The binder covers a mostly helical patch of its target, along with adjoining loops and a short stretch of strand. The target is a stress-response A/B barrel domain-containing protein from Rhodococcus, and the binder is an 80-residue minibinder that meets it with its second and third helices.

Target sequence: MLNHVVTFKWKQDISDEHIESFHEALSAVSEKIPEVVEYRYGRDLALKPGSGDYAISATFEDVPDFRTYLAHPDHVRLVQEFISVMAESYSSVQIEFASR

Starting design: SMSAEEQIRAADKLAVMAKSKAEAARAKAKASGSKEDQIQHFLAEQNEEMVLDVMDTLSRGKASPLIEESIRLLSRLLNQ

Computed backbone of the complex, before any changes:
Amino acid sequence: MLNHVVTFKWKQDISDEHIESFHEALSAVSEKIPEVVEYRYGRDLALKPGSGDYAISATFEDVPDFRTYLAHPDHVRLVQEFISVMAESYSSVQIEFASR
Amino acid sequence: SMSAEEQIRAADKLAVMAKSKAEAARAKAKASGSKEDQIQHFLAEQNEEMVLDVMDTLSRGKASPLIEESIRLLSRLLNQ
Repeated sequence: MLNHVVTFKWKQDISDEHIESFHEALSAVSEKIPEVVEYRYGRDLALKPGSGDYAISATFEDVPDFRTYLAHPDHVRLVQEFISVMAESYSSVQIEFASR
Repeated sequence: SMSAEEQIRAADKLAVMAKSKAEAARAKAKASGSKEDQIQHFLAEQNEEMVLDVMDTLSRGKASPLIEESIRLLSRLLNQ
């Protein structure tokens, strides 16, 4: 299986209301894109200095399903309406793991 | 609605535009060194990546009304 992990750092002055709207939009994406096996997301807990501000962890059966997710219009809207406006930067990794 | 061939042609056109915009944004960020120009370069690269993901999906024979919608969204973004 494939796990896609993204961490974000927000631009200065991004409001809690804006982050909550993004959180709600992420909830809808997992319901609309059947290739997404598991979708976890949330604010950083401020447990370590230097952490990012927000994370997404998405699980797929394989690389083709991950690419279908990336190309899906609901994902494209998510990027255009939230990530492009809110993020100063992000980084991501894609890892393979064995499902139990 | 767009045929698979029309989707491919449209995505190819968007890739040329997205690459050109990313190259221009990179040059501007390098010249200015400003944080805002670095953010714009990062965003332009993200737009190019989304177009490449659409092209990859089409190359696997997965043209569809969903991909047509993605093409329309990306076209609006890149023509602004």

All structures and outcomes here are computed, and none has been tested at the bench. Each variant is made from, and compared with, the best design so far, called the incumbent.

## Q46L/E69L

Does Q46L/E69L impair binding to the target? Yes, predicted binding is severely impaired. On helix 2, Q46 hydrogen-bonds to target Y90, whereas leucine rests against V79 instead. On helix 3, L69 keeps the contact with target P73 but cannot form the glutamate's salt bridge to R77. The backbone hydrogen bond from binder L73 to target Q80 also disappears. Lost polar pairings probably explain the drop, though the two swaps' shares are unresolved.

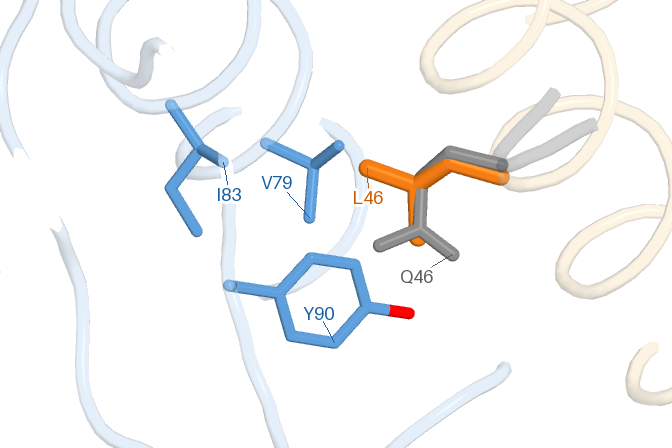
Q46L beside target V79, I83 and Y90, with the old side chain gray, the new one orange and target residues blue. The close-ups each come from a single predicted structure, whose polar contacts are dashed; a bond that most other predictions lack is treated as absent in the text.

## E69W

Does the E69W variant retain less affinity than the incumbent? Yes, it is predicted to retain far less. E69 lies against target P73 and pairs with R77, while the tryptophan cannot be placed reliably. Losing the charge and adding a bulky ring are both plausible causes.

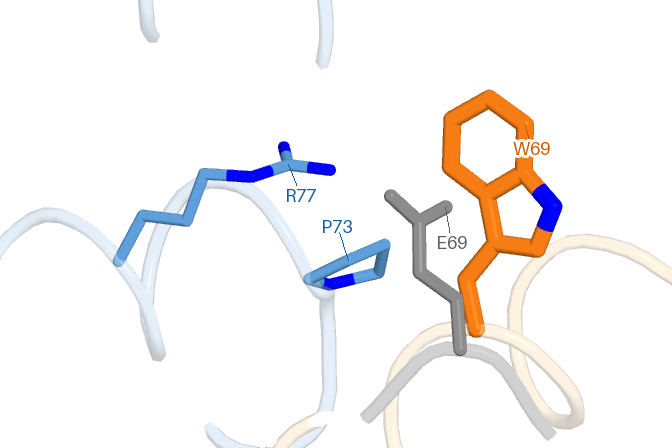
E69W with target P73 and R77.

## K35L

What is the expected affinity change for K35L? None to speak of. K35, on helix 2, forms a salt bridge with target E88, which leucine only grazes. That pairing appears dispensable, and the starting design remains the incumbent.

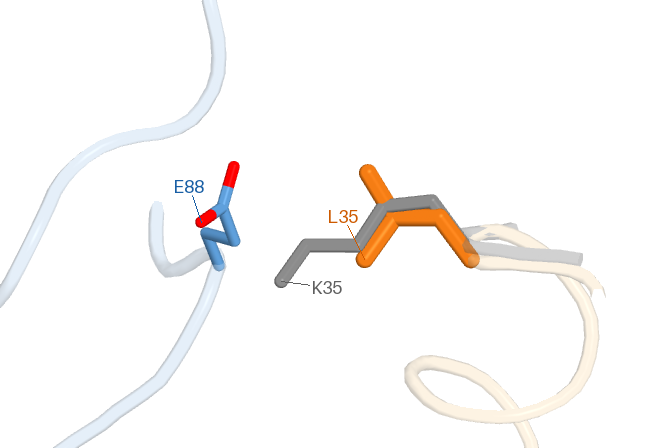
K35L with target E88.

## T57V

Is T57V worse at binding than the incumbent? No, it is predicted to be better, and the swap is carried forward. On helix 2, T57 just brushes target R67 and A71; valine does likewise and also skims T68. Such faint contacts explain little, but trading a hydroxyl for a methyl may make the position easier to shield from water.

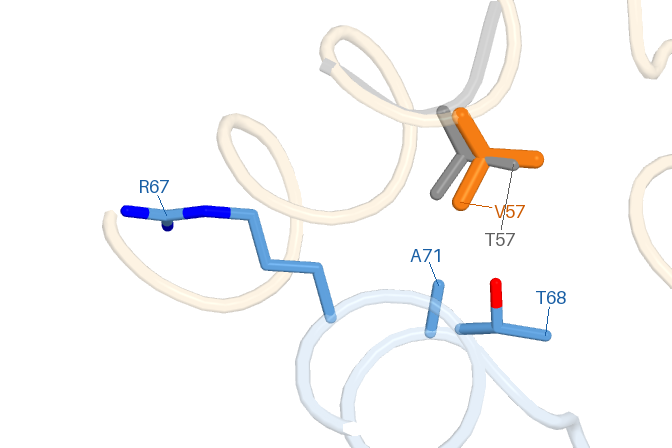
T57V with target R67, T68 and A71.

## S70K

Before S70K goes on the order sheet, does it hurt binding? Yes, modelled binding suffers badly. S70, on helix 3, hydrogen-bonds to the backbone of target A71, and the lysine variant has no dependable placement. Serine must sit close to make that bond, so there is probably little room for a long, charged side chain.

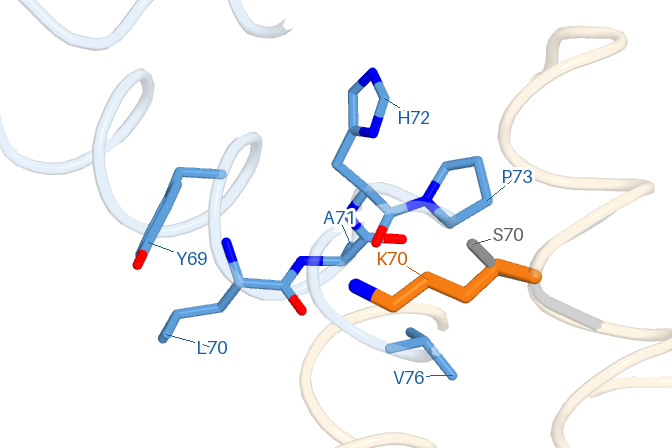
S70K laid onto the earlier design's pose, with target L70, A71, H72, P73 and V76.

## L73R

What does L73R do to complex formation? Complex formation is predicted to be disfavoured. L73, on helix 3, nestles against target P73, V76 and R77. Arginine keeps the backbone hydrogen bond to Q80 but leaves P73 and brings a positive charge close to R77, whose salt bridge with binder E69 is lost. Repulsion and poorer nonpolar packing likely both contribute.

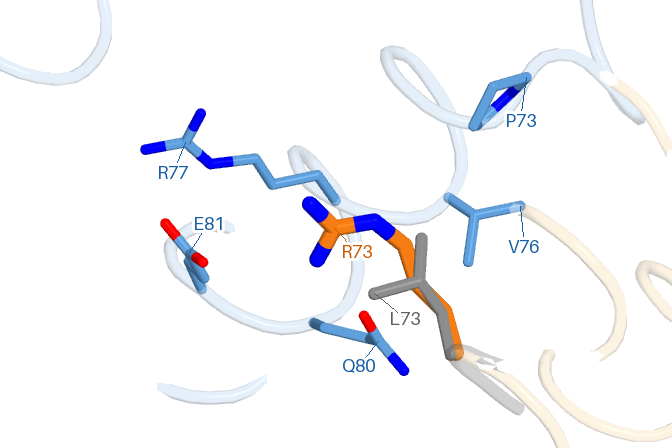
L73R with target P73, V76, R77 and Q80.

## M50V

Does M50V impair binding to the target? No, predicted binding is left intact. M50, on helix 2, reaches target V76 and V79, while the shorter valine reaches only V76. A smaller nonpolar side chain seems sufficient, but it offers no advantage, and the incumbent keeps methionine.

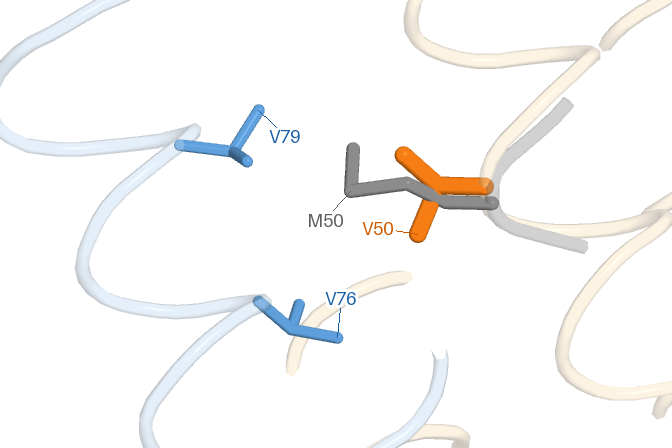
M50V with target V76 and V79.

## F42S/L66D

Does the F42S/L66D variant retain less affinity than the incumbent? No, it is predicted to hold more, and both swaps are carried forward. On helix 2, F42 leans on target Y90, whereas serine finds no lasting contact in this variant. On helix 3, L66 touches target H72 and P73, and aspartate keeps only P73. These thinner contacts do not explain the gain, and neither swap can be credited alone.

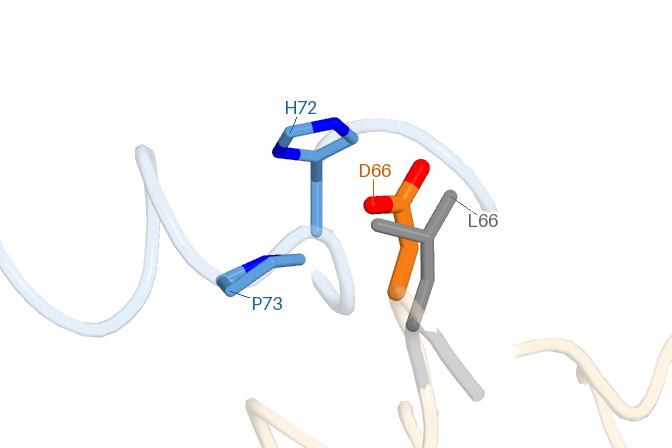
L66D with target H72 and P73.

## S70I

What is the expected affinity change for S70I? A large decrease. Isoleucine lacks the hydroxyl that bonds serine to the backbone of target A71, and its own position is uncertain. Since an uncharged replacement also fares poorly, bulk or the lost hydrogen bond is a likelier explanation here than charge.

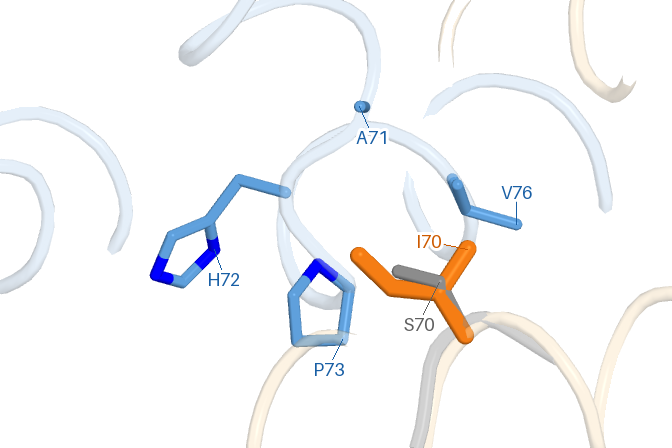
S70I laid onto the earlier design's pose, with target A71, H72, P73 and V76.

## D53A

Is D53A worse at binding than the incumbent? No, it is computed to be better and becomes the incumbent. On helix 2, D53 contacts target L70 and A71, and alanine adds R67. Binder I39 also settles against target A87, E88 and Y90, although binder Q46 loses its hydrogen bond to Y90 and binder I67 leaves A71. A small, uncharged side chain may let the helix seat more closely.

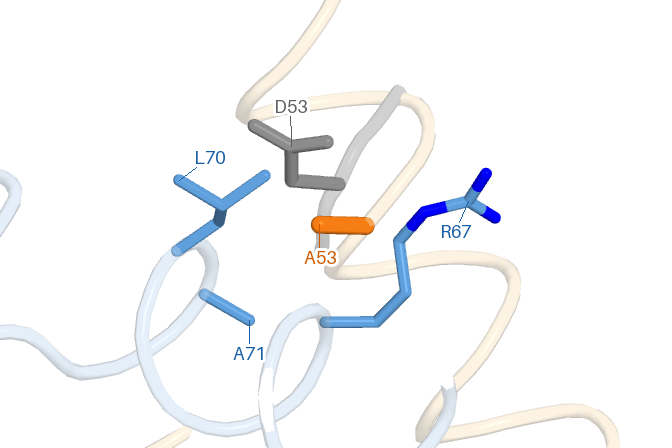
D53A with target R67, L70 and A71.

## A53D/R60D

Before A53D/R60D is ordered, does it hurt binding? Yes, binding is predicted to suffer. Aspartate at binder position 53 keeps target L70 but loses R67 and A71. R60, further along helix 2, hydrogen-bonds to target T68 and the backbone of P64, whereas D60 merely grazes R67. Binder V57 and I67 gain contacts, but I39 loses its hold. This fits a preference for alanine at 53, though the lost arginine bonds may also matter.

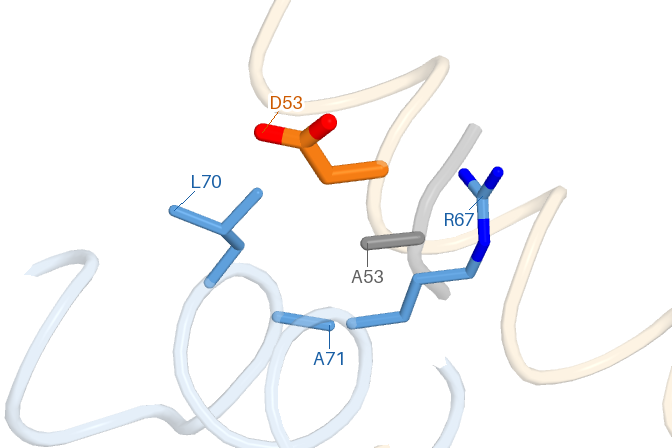
A53D with target R67, L70 and A71.

## A53L/R60L

How does A53L/R60L affect complex formation? It is predicted to be strongly disfavoured. Of alanine's target partners, L53 keeps only L70, while L60 touches target P64 without arginine's hydrogen bonds. Binder I39 again disengages, and neither new V57 contacts nor a salt bridge from binder K62 to target D65 makes up the deficit. Leucine and aspartate at 53 accompany similar shifts, suggesting that size matters, but position 60 changes in both variants.

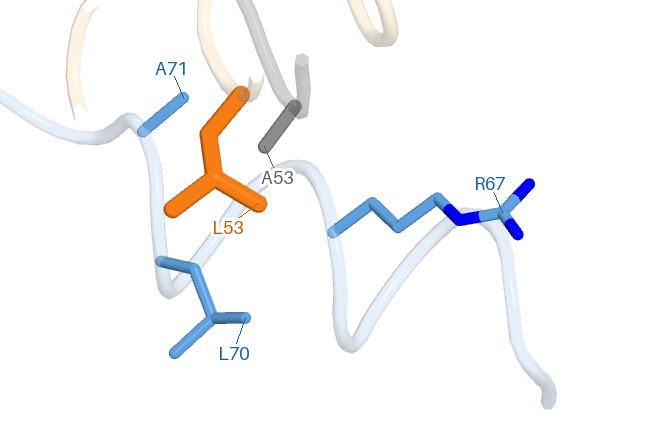
A53L with target R67, L70 and A71.

## E36D

Does E36D impair binding to the target? No, modelled binding is about the same, and the incumbent stays. E36, on helix 2, scarcely reaches target K11, and the shorter aspartate has no persistent partner. There seems to be little to lose at this fringe position.

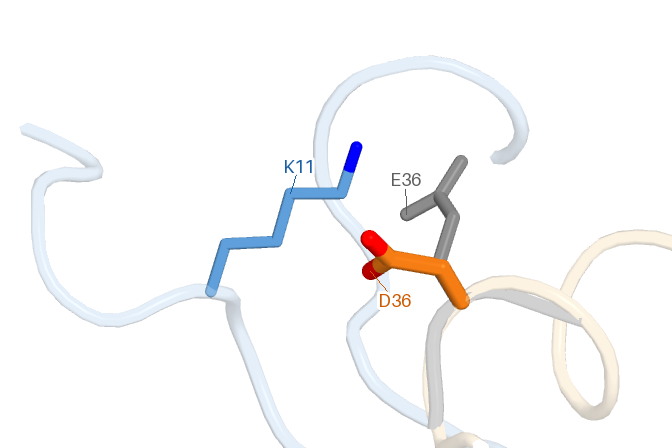
E36D with target K11.

## L43M/V54A

Does the L43M/V54A variant retain less affinity than the incumbent? No, it is predicted to retain about as much, and neither swap is kept. On helix 2, L43 rests against target S84 and Y90, while methionine meets I83 and S84. Shortening binder V54 to alanine leaves only a faint contact with target A71. Both swaps may be tolerated, or their effects may cancel.

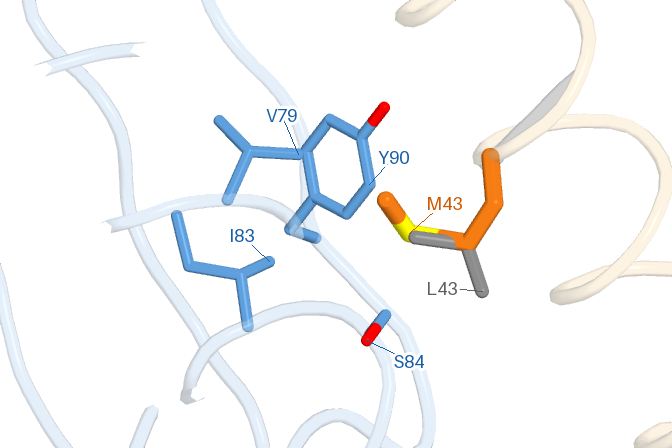
L43M with target V79, I83, S84 and Y90.

## S70F/L73K

What affinity change is expected for S70F/L73K? A large decrease. F70 presses against target A71 and V76 but lacks serine's hydrogen bond. K73 keeps target P73 and V76 while losing R77 and the backbone bond to Q80. Elsewhere, binder E69 loses its salt bridge to R77, R60 its bond to T68, and A53 its contact with A71. Either swap could be responsible, given the earlier results with bulk at 70 and positive charge at 73.

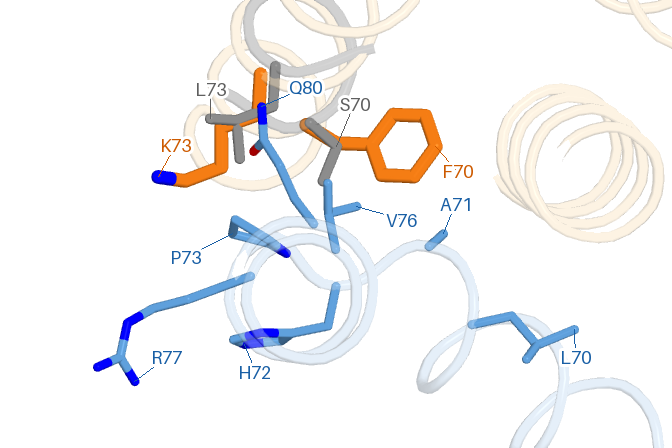
S70F/L73K with target A71, P73, V76, R77 and Q80.

## D56A/R60Y

Is D56A/R60Y worse at binding than the incumbent? No, they are predicted to be comparable, so the incumbent stands. On helix 2, A56 touches target R67 as aspartate does. Y60 stays against target P64 but gives up arginine's hydrogen bonds to P64 and T68. Unless D56A offsets a loss, those bonds appear dispensable, which points toward position 53 in the earlier paired swaps.

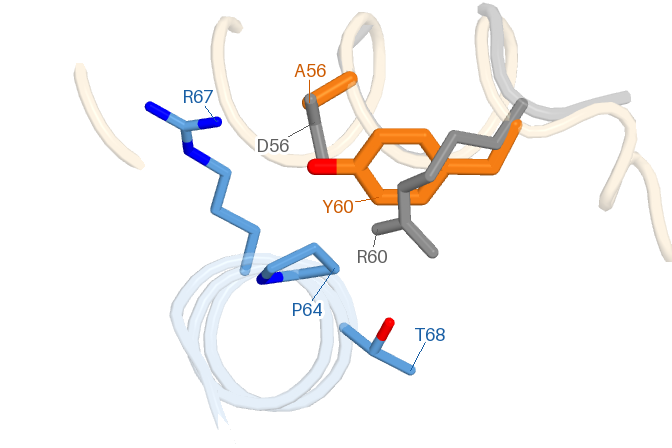
D56A/R60Y with target P64, R67 and T68.

## The overall best

Which design comes out on top? It carries F42S/D53A/T57V/L66D and is predicted to bind far better than the start, with a confidently modelled interface.

Final sequence: SMSAEEQIRAADKLAVMAKSKAEAARAKAKASGSKEDQIQHSLAEQNEEMVLAVMDVLSRGKASPDIEESIRLLSRLLNQ

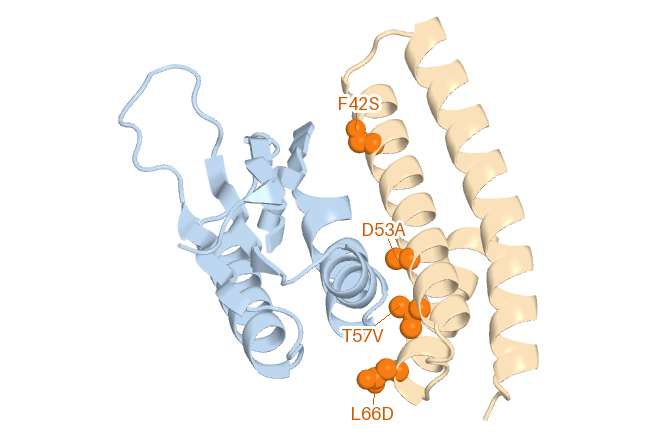
The whole final complex, with the target pale blue, the binder pale orange and side chains that differ from the start as orange spheres.

What does this target want from a binder? On helix 3, the predictions favour serine at 70, bonded to the backbone of target A71; leucine at 73, against target P73, V76 and R77; and glutamate at 69, paired with R77.

On helix 2, they favour alanine at 53, facing target R67, L70 and A71, and valine at 57, beside T68. In the final complex, binder M50 covers target H75, V76 and V79, while binder I39, S42 and L43 gather around Y90 on the target's strand. S42 and D66 are supported only as a pair. Binder positions 35, 36 and 50 tolerate the swaps tried, as do 43 with 54 and 56 with 60.

The predictions argue against large side chains at 70, positive charge at 73 and hydrophobic replacements for the glutamate at 69. They also disfavour aspartate at 53 and, less certainly, leucine there.